A binder for the NAB domain-containing protein of Microthlaspi erraticum faced a mixed chemical problem. Along the helical site, lysines and arginines lay among aromatic and aliphatic side chains, so a partner had to cover nonpolar surface while accommodating the charges beside it. All structures and binding effects described here were computed, and however plausible, none was measured.

The target sequence was: MFWKSKKNNQDKKIDDTRKSIKRMSKIVEFLVKLEKRYVDLADGCSICSGHENEEVMASTYLTLKDLYDQIASLIEVERELNSQAMVGLEEKIEALKIQTKAKQNWMNLIICGKLLPKQQDNKPL

The starting binder, a miniprotein of 87 residues, was: SVEFDFRLTKMEIESYIEELEDLIEDAEEENDPKDAKYLADLKKQLKQFQAALKKLNAAGLNPKKVAKVSKQKDKLIAKFWNTVPNH

Folding the sequences together gives this model.
Amino acid sequence: MFWKSKKNNQDKKIDDTRKSIKRMSKIVEFLVKLEKRYVDLADGCSICSGHENEEVMASTYLTLKDLYDQIASLIEVERELNSQAMVGLEEKIEALKIQTKAKQNWMNLIICGKLLPKQQDNKPL
Amino acid sequence: SVEFDFRLTKMEIESYIEELEDLIEDAEEENDPKDAKYLADLKKQLKQFQAALKKLNAAGLNPKKVAKVSKQKDKLIAKFWNTVPNH
Repeated sequence: MFWKSKKNNQDKKIDDTRKSIKRMSKIVEFLVKLEKRYVDLADGCSICSGHENEEVMASTYLTLKDLYDQIASLIEVERELNSQAMVGLEEKIEALKIQTKAKQNWMNLIICGKLLPKQQDNKPL
Repeated sequence: SVEFDFRLTKMEIESYIEELEDLIEDAEEENDPKDAKYLADLKKQLKQFQAALKKLNAAGLNPKKVAKVSKQKDKLIAKFWNTVPNH
């Protein structure tokens, strides 16, 4: 009863960690989409600056391009940080599985020791 | 220019609407009772972004109206990033 209850607590930790990984994956997917959309805006500004005859208007487009490129770079950093955190959580899940398996093996040995009296030692036959 | 402010604001609002729709669909499919408040918050935020988009389209290229929607959009984006990573 007691060790079965602790096993359920480890299973709940694994499930909660898996949910966190899934939600981080959704965040990473969204950041990939946003990064692309800011890059597309920057590319549009670069094209407009090339078609602009007036230097002030062309410089304005290049300033907007730089802003959108900076936003995309910040999004890329955030995406990479979330991806690294996901790898760490996946490693935590594996560690929890190993820990749970080790506890189960120890409990099985204890139960087998209680359920198998010294038959081999008590068999003169 | 107001044209660039309009394009930026529209792209951002539409991106968050799309993501909120995806997150709501996933949460409804998972159907976890622990996420009931999260799902309600997502649906509320979706309606707020949709209302902002409607105001933006009605604003056209009016600089004061576009700036007002852009400020509203910034607050909604801040709420999104306080909600989604923290649930």

The binder's first helix ran along the site, with F4, L8 and M11 against a largely nonpolar patch and acidic residues further on facing the target's basic side chains. W81, on the third helix, covered target I27, F30 and L31. Each mutant was built on the best design so far, termed the reference, and compared with it. Replacements always denote binder residues.

In E19F/A67E, binder E19 had rested against target F30, while A67 had no stable contact. The predicted result was an improvement, and this mutant became the reference. In a shifted pose, F19 packed against target K26, I27 and F30, and binder D22 gained a salt bridge to K26. An aromatic ring probably suited this nonpolar surface better than a carboxylate, although a contribution from the noncontacting E67 could not be excluded.

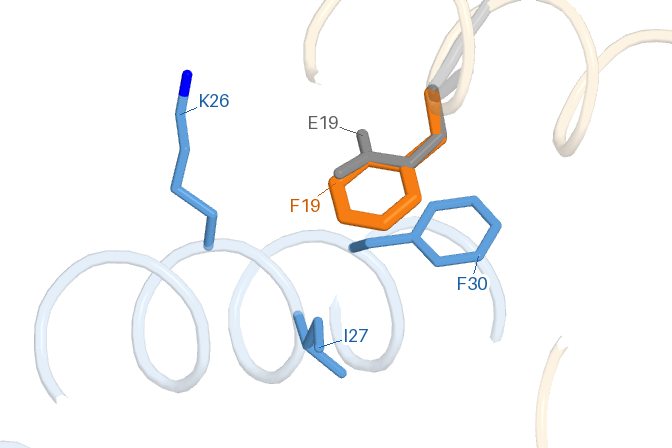
E19F beside target K26, I27 and F30, with the old side chain in gray, the new one in orange and target residues in blue. In every panel, a dashed line is a polar contact in that particular model; the text goes by what most predictions agree on, which may be fewer bonds.

R7Q/E18Y replaced an arginine lying against target L41 and a glutamate paired with target R37. Predicted binding was lower. The pose moved and neither new residue held a contact, so the lost ion pair and the lost packing were both plausible causes.

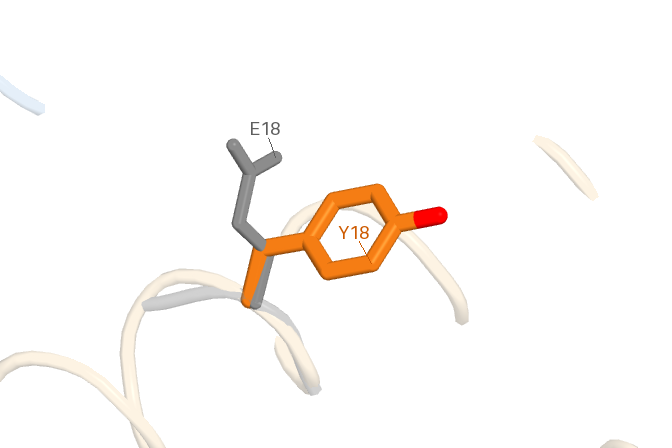
E18Y, with no target residue near enough to be drawn.

S1G/E18Q altered the same glutamate, together with a serine that made a backbone hydrogen bond with target E52. Judged against the reference, it conferred diminished predicted binding. The pose shifted and G1 made no lasting contact. Q18 still hydrogen-bonded to target R37, suggesting that a neutral amide was an incomplete substitute for the charge.

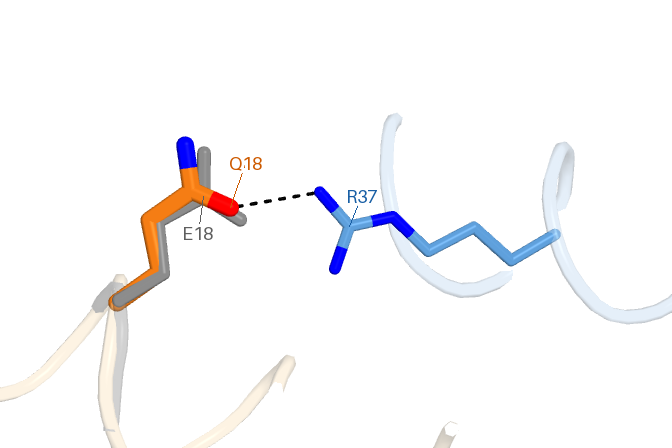
E18Q and target R37.

Y38W/W81I changed binder Y38, which lay on target R23, and W81, which covered target I27, F30, L31 and L67. In the predictions this was a setback. W38 retained its contact in an altered pose, but I81 no longer engaged the target, presumably because it lacked the reach and breadth of the indole.

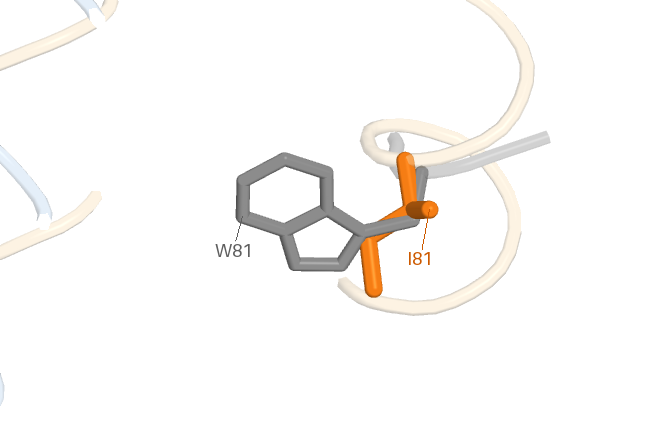
W81I, with no target residue within drawing distance.

In Y16N/F19M, the tyrosine had contacted target F30 and L34, and the phenylalanine target K26, I27 and F30. Computed binding held steady, and the reference was retained. Although the pose shifted and N16 only grazed F30, M19 reached the same residues as the ring had. A long, flexible nonpolar chain apparently sufficed there, and Y16 seemed to contribute little.

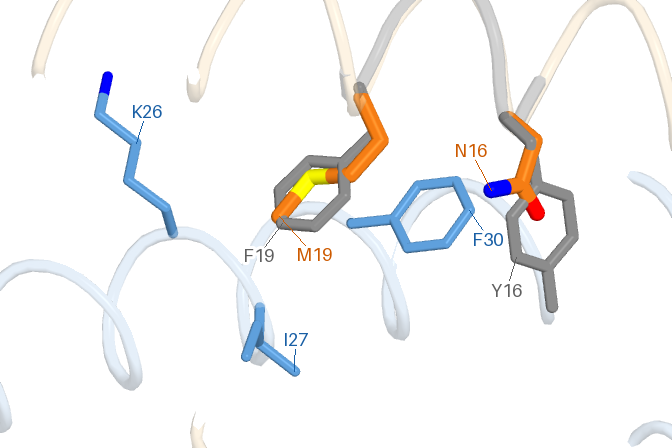
F19M and Y16N with target K26, I27 and F30.

L8H/K44E replaced a leucine packed against target Y38 and L41, and a lysine without persistent contacts. It conferred improved predicted binding and became the reference, carrying E19F/A67E forward. H8 kept the leucine's partners, added target Y68 and hydrogen-bonded to target Y38. As the pose adjusted, binder F4 gained target G44, Y61 and L64 while leaving L41. A polar ring may have suited the tyrosine-lined surroundings, though the effect of E44, which stayed clear of the target, was not separated.

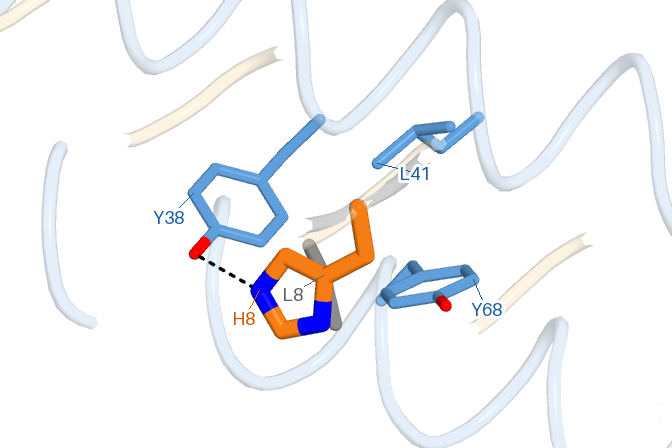
L8H among target Y38, L41 and Y68.

H8F/E18P exchanged that hydrogen-bonding histidine and the glutamate, which by then paired with both target K33 and R37. The prediction was a severe setback. F8 preserved the packing without the hydrogen bond, P18 made no stable contact, and binder F4 lost target G44, C45 and C48. Proline removed the charge and probably also disturbed the helix, since it lacks a backbone amide hydrogen.

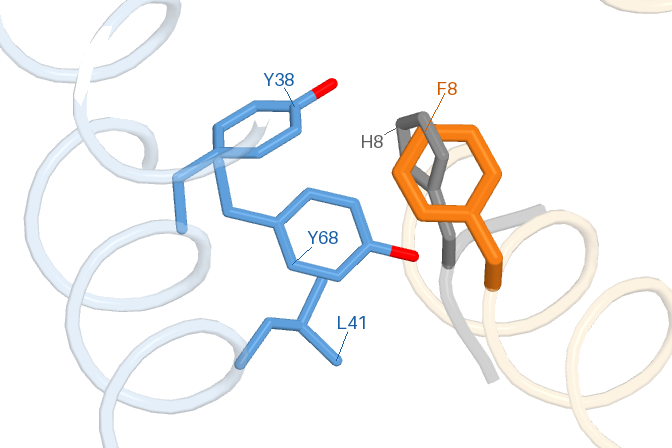
H8F among target Y38, L41 and Y68.

In H8R/A40K, the histidine bound to target Y38 was replaced along with an alanine that did not engage the target. Predicted binding was essentially steady. R8 lay against target L41 and Y68 without bonding to Y38, and K40 made no contact. The hydrogen bond therefore appeared dispensable when a long side chain with a polar tip occupied this position.

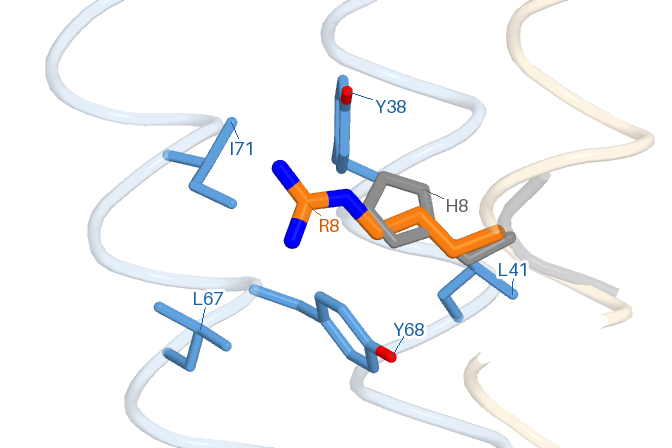
H8R with target Y38, L41, L67, Y68 and I71.

H8L/F19L placed leucine at the histidine's site beside target Y38 and at the phenylalanine's site over target K26, I27 and F30. Relative to the reference, it diminished modelled binding. L8 packed against target Y38 and Y68 but could not hydrogen-bond, and L19 reached only target F30. The branched chain seemed to cover less at position 19 than phenylalanine or methionine, although either replacement could have been responsible.

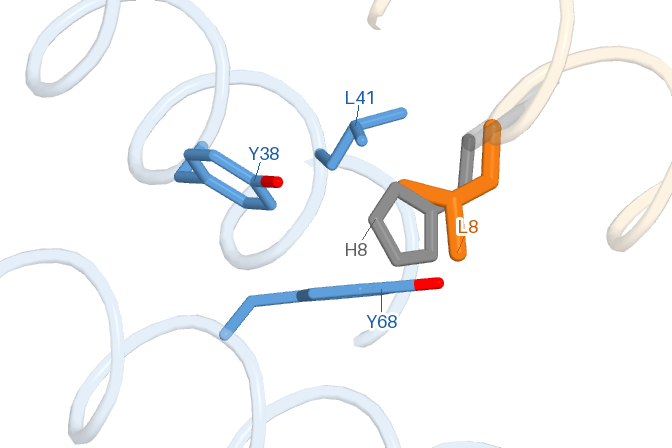
H8L with target Y38, L41 and Y68.

H8R/N82D again removed the histidine from between target Y38, L41 and Y68, this time with a noncontacting binder asparagine. The change was predicted to be neutral. R8 once more rested on target L41 and Y68, and D82 remained unengaged, supporting the inference that arginine was tolerated at position 8.

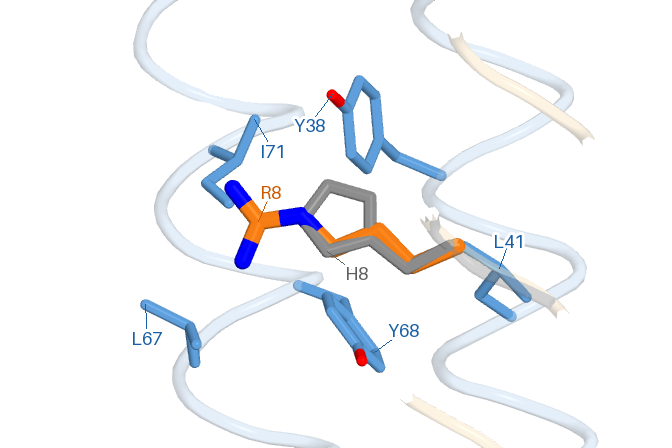
H8R alongside target Y38, L41, L67, Y68 and I71.

In R7M/S15Y, the arginine had only brushed target L41, whereas the serine hydrogen-bonded to target R37. Predicted binding was much lower. M7 made no stable contact. Y15 packed against target K33, L34 and R37 and bonded to the K33 backbone, yet binder H8 lost its hydrogen bond and F4 part of its pocket. The bulky ring may have prevented the helix from seating closely despite its own added contacts.

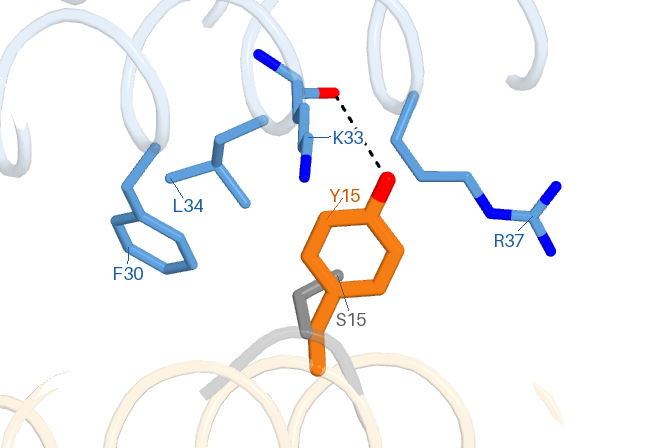
S15Y with target F30, K33, L34 and R37.

H8L/Y16L changed the histidine bonded to target Y38 and the tyrosine resting on target F30. Compared with the reference, it gave weaker predicted binding. L16 still touched F30, while L8 packed on target Y38 and L41, and binder F4 lost target G44 and Y61. Because position 16 had earlier tolerated asparagine, the return to a purely nonpolar residue at position 8 was the likelier cause.

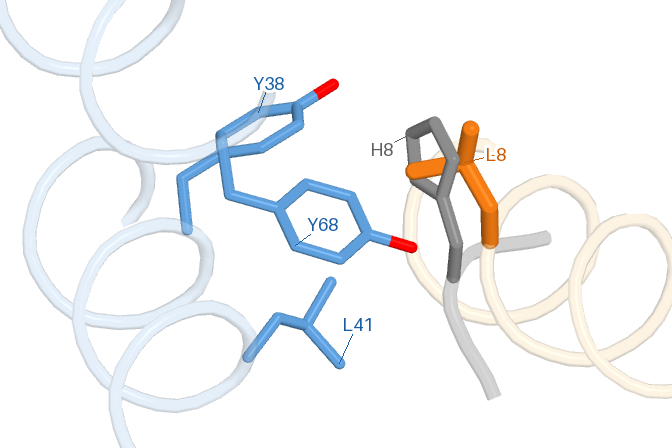
H8L next to target Y38, L41 and Y68.

M11F/L23R replaced a methionine lying across target R37 and Y38 and a leucine in marginal contact with target K26. The computed outcome was a large setback. F11 retained only R37, and binder F4 lost target G44, C45 and C48. The new arginine bonded to the backbone of target R23 but brought positive charge to an already basic region. Either that charge or the rigid ring at position 11 could have been at fault.

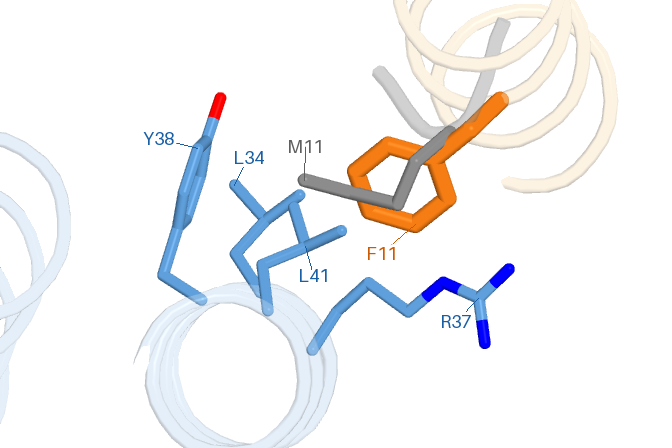
M11F with target L34, R37, Y38 and L41.

In F4W/H87L, the phenylalanine had occupied a pocket formed by target G44, C45, C48, Y61 and L64, and the histidine had scarcely touched target N82. Predicted binding fell. W4 kept the cysteines but exchanged the other partners for target L41 and V56, while L87 only skimmed target R23. Binder H8 also lost its hydrogen bond, suggesting that the indole was too large to sit as phenylalanine had.

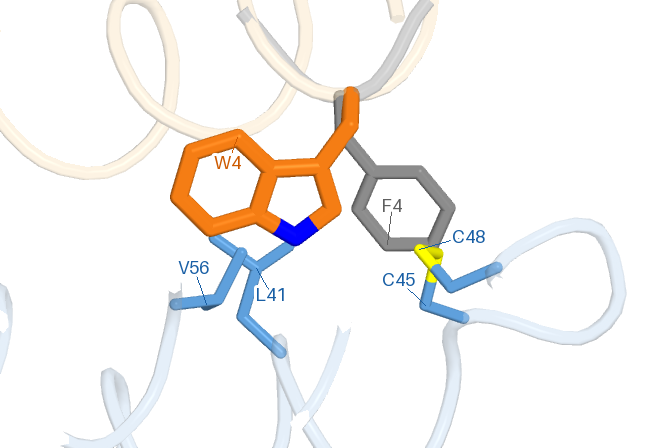
F4W with target L41, C45, C48 and V56.

F4I/K34L altered the same pocket residue and a loop lysine with no lasting contact. Against the reference, it conferred no appreciable change in predicted binding. I4 packed on target C45, Y61, L64 and Y68, binder H8 switched its hydrogen bond from target Y38 to Y68, and binder L34 stayed free. The pocket thus appeared to accept a smaller hydrophobic group.

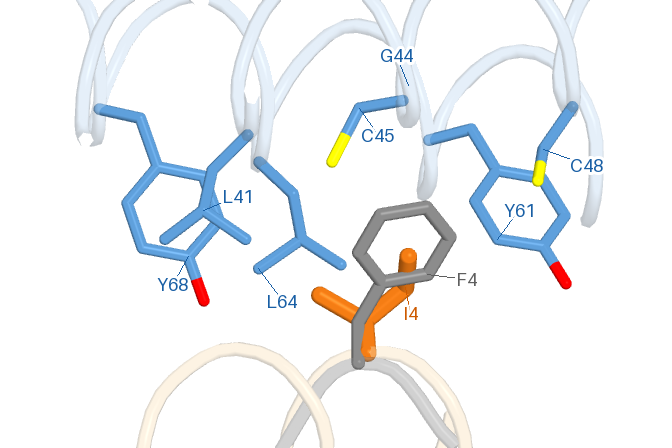
F4I with target L41, G44, C45, C48, Y61, L64 and Y68.

M11L/E12M replaced the methionine over target R37 and Y38 and a glutamate hydrogen-bonded to that tyrosine. The predictions indicated a setback. L11 kept the methionine's partners and added target L41, whereas M12 lay on target L34 instead of Y38. Loss of the glutamate's hydrogen bond was a reasonable explanation, though it was not tested alone.

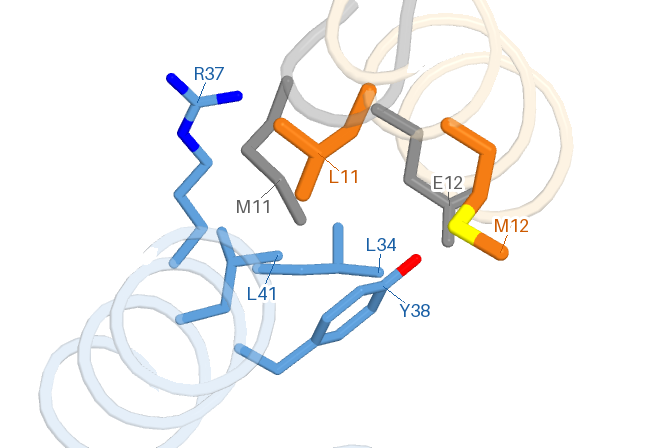
M11L and E12M with target L34, R37, Y38 and L41.

The best design overall was therefore L8H/E19F/K44E/A67E, which had a confidently modelled interface and was predicted to bind better than the starting binder.

Its sequence was: SVEFDFRHTKMEIESYIEFLEDLIEDAEEENDPKDAKYLADLKEQLKQFQAALKKLNAAGLNPKKVEKVSKQKDKLIAKFWNTVPNH

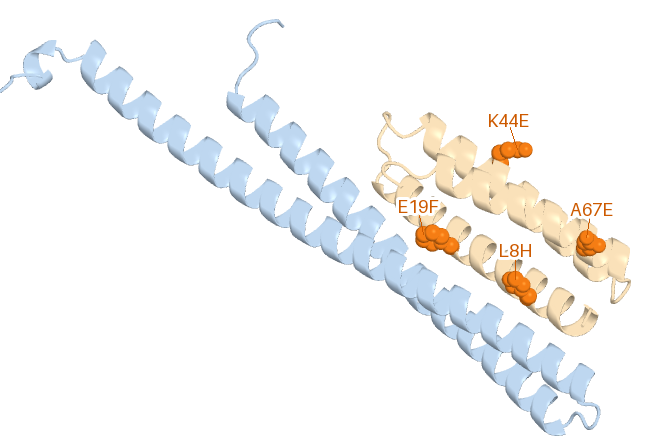
The final complex, with the target in pale blue, the binder in pale orange and side chains differing from the start as orange spheres.

Within the limits of paired replacements, the predictions favored a binder with hydrophobic anchors separated by polar contacts. Position 4 suited phenylalanine or isoleucine against target C45, Y61 and L64, and position 8 suited histidine or arginine near target L41 and Y68. Phenylalanine or methionine at 19 and tryptophan at 81 covered target I27 and F30. Between these regions, the favored designs kept M11 and E12 against target Y38, and a small S15 and an acidic E18 at target R37. Binder D22, D26, D32 and D35 complemented target K26, K19 and R23, although they were never varied. The predictions argued against removing the charge at 18, particularly with proline, and against aromatic bulk at 11 or 15, tryptophan at 4, a purely nonpolar residue at 8, a basic residue at 23 and a shorter side chain at 81.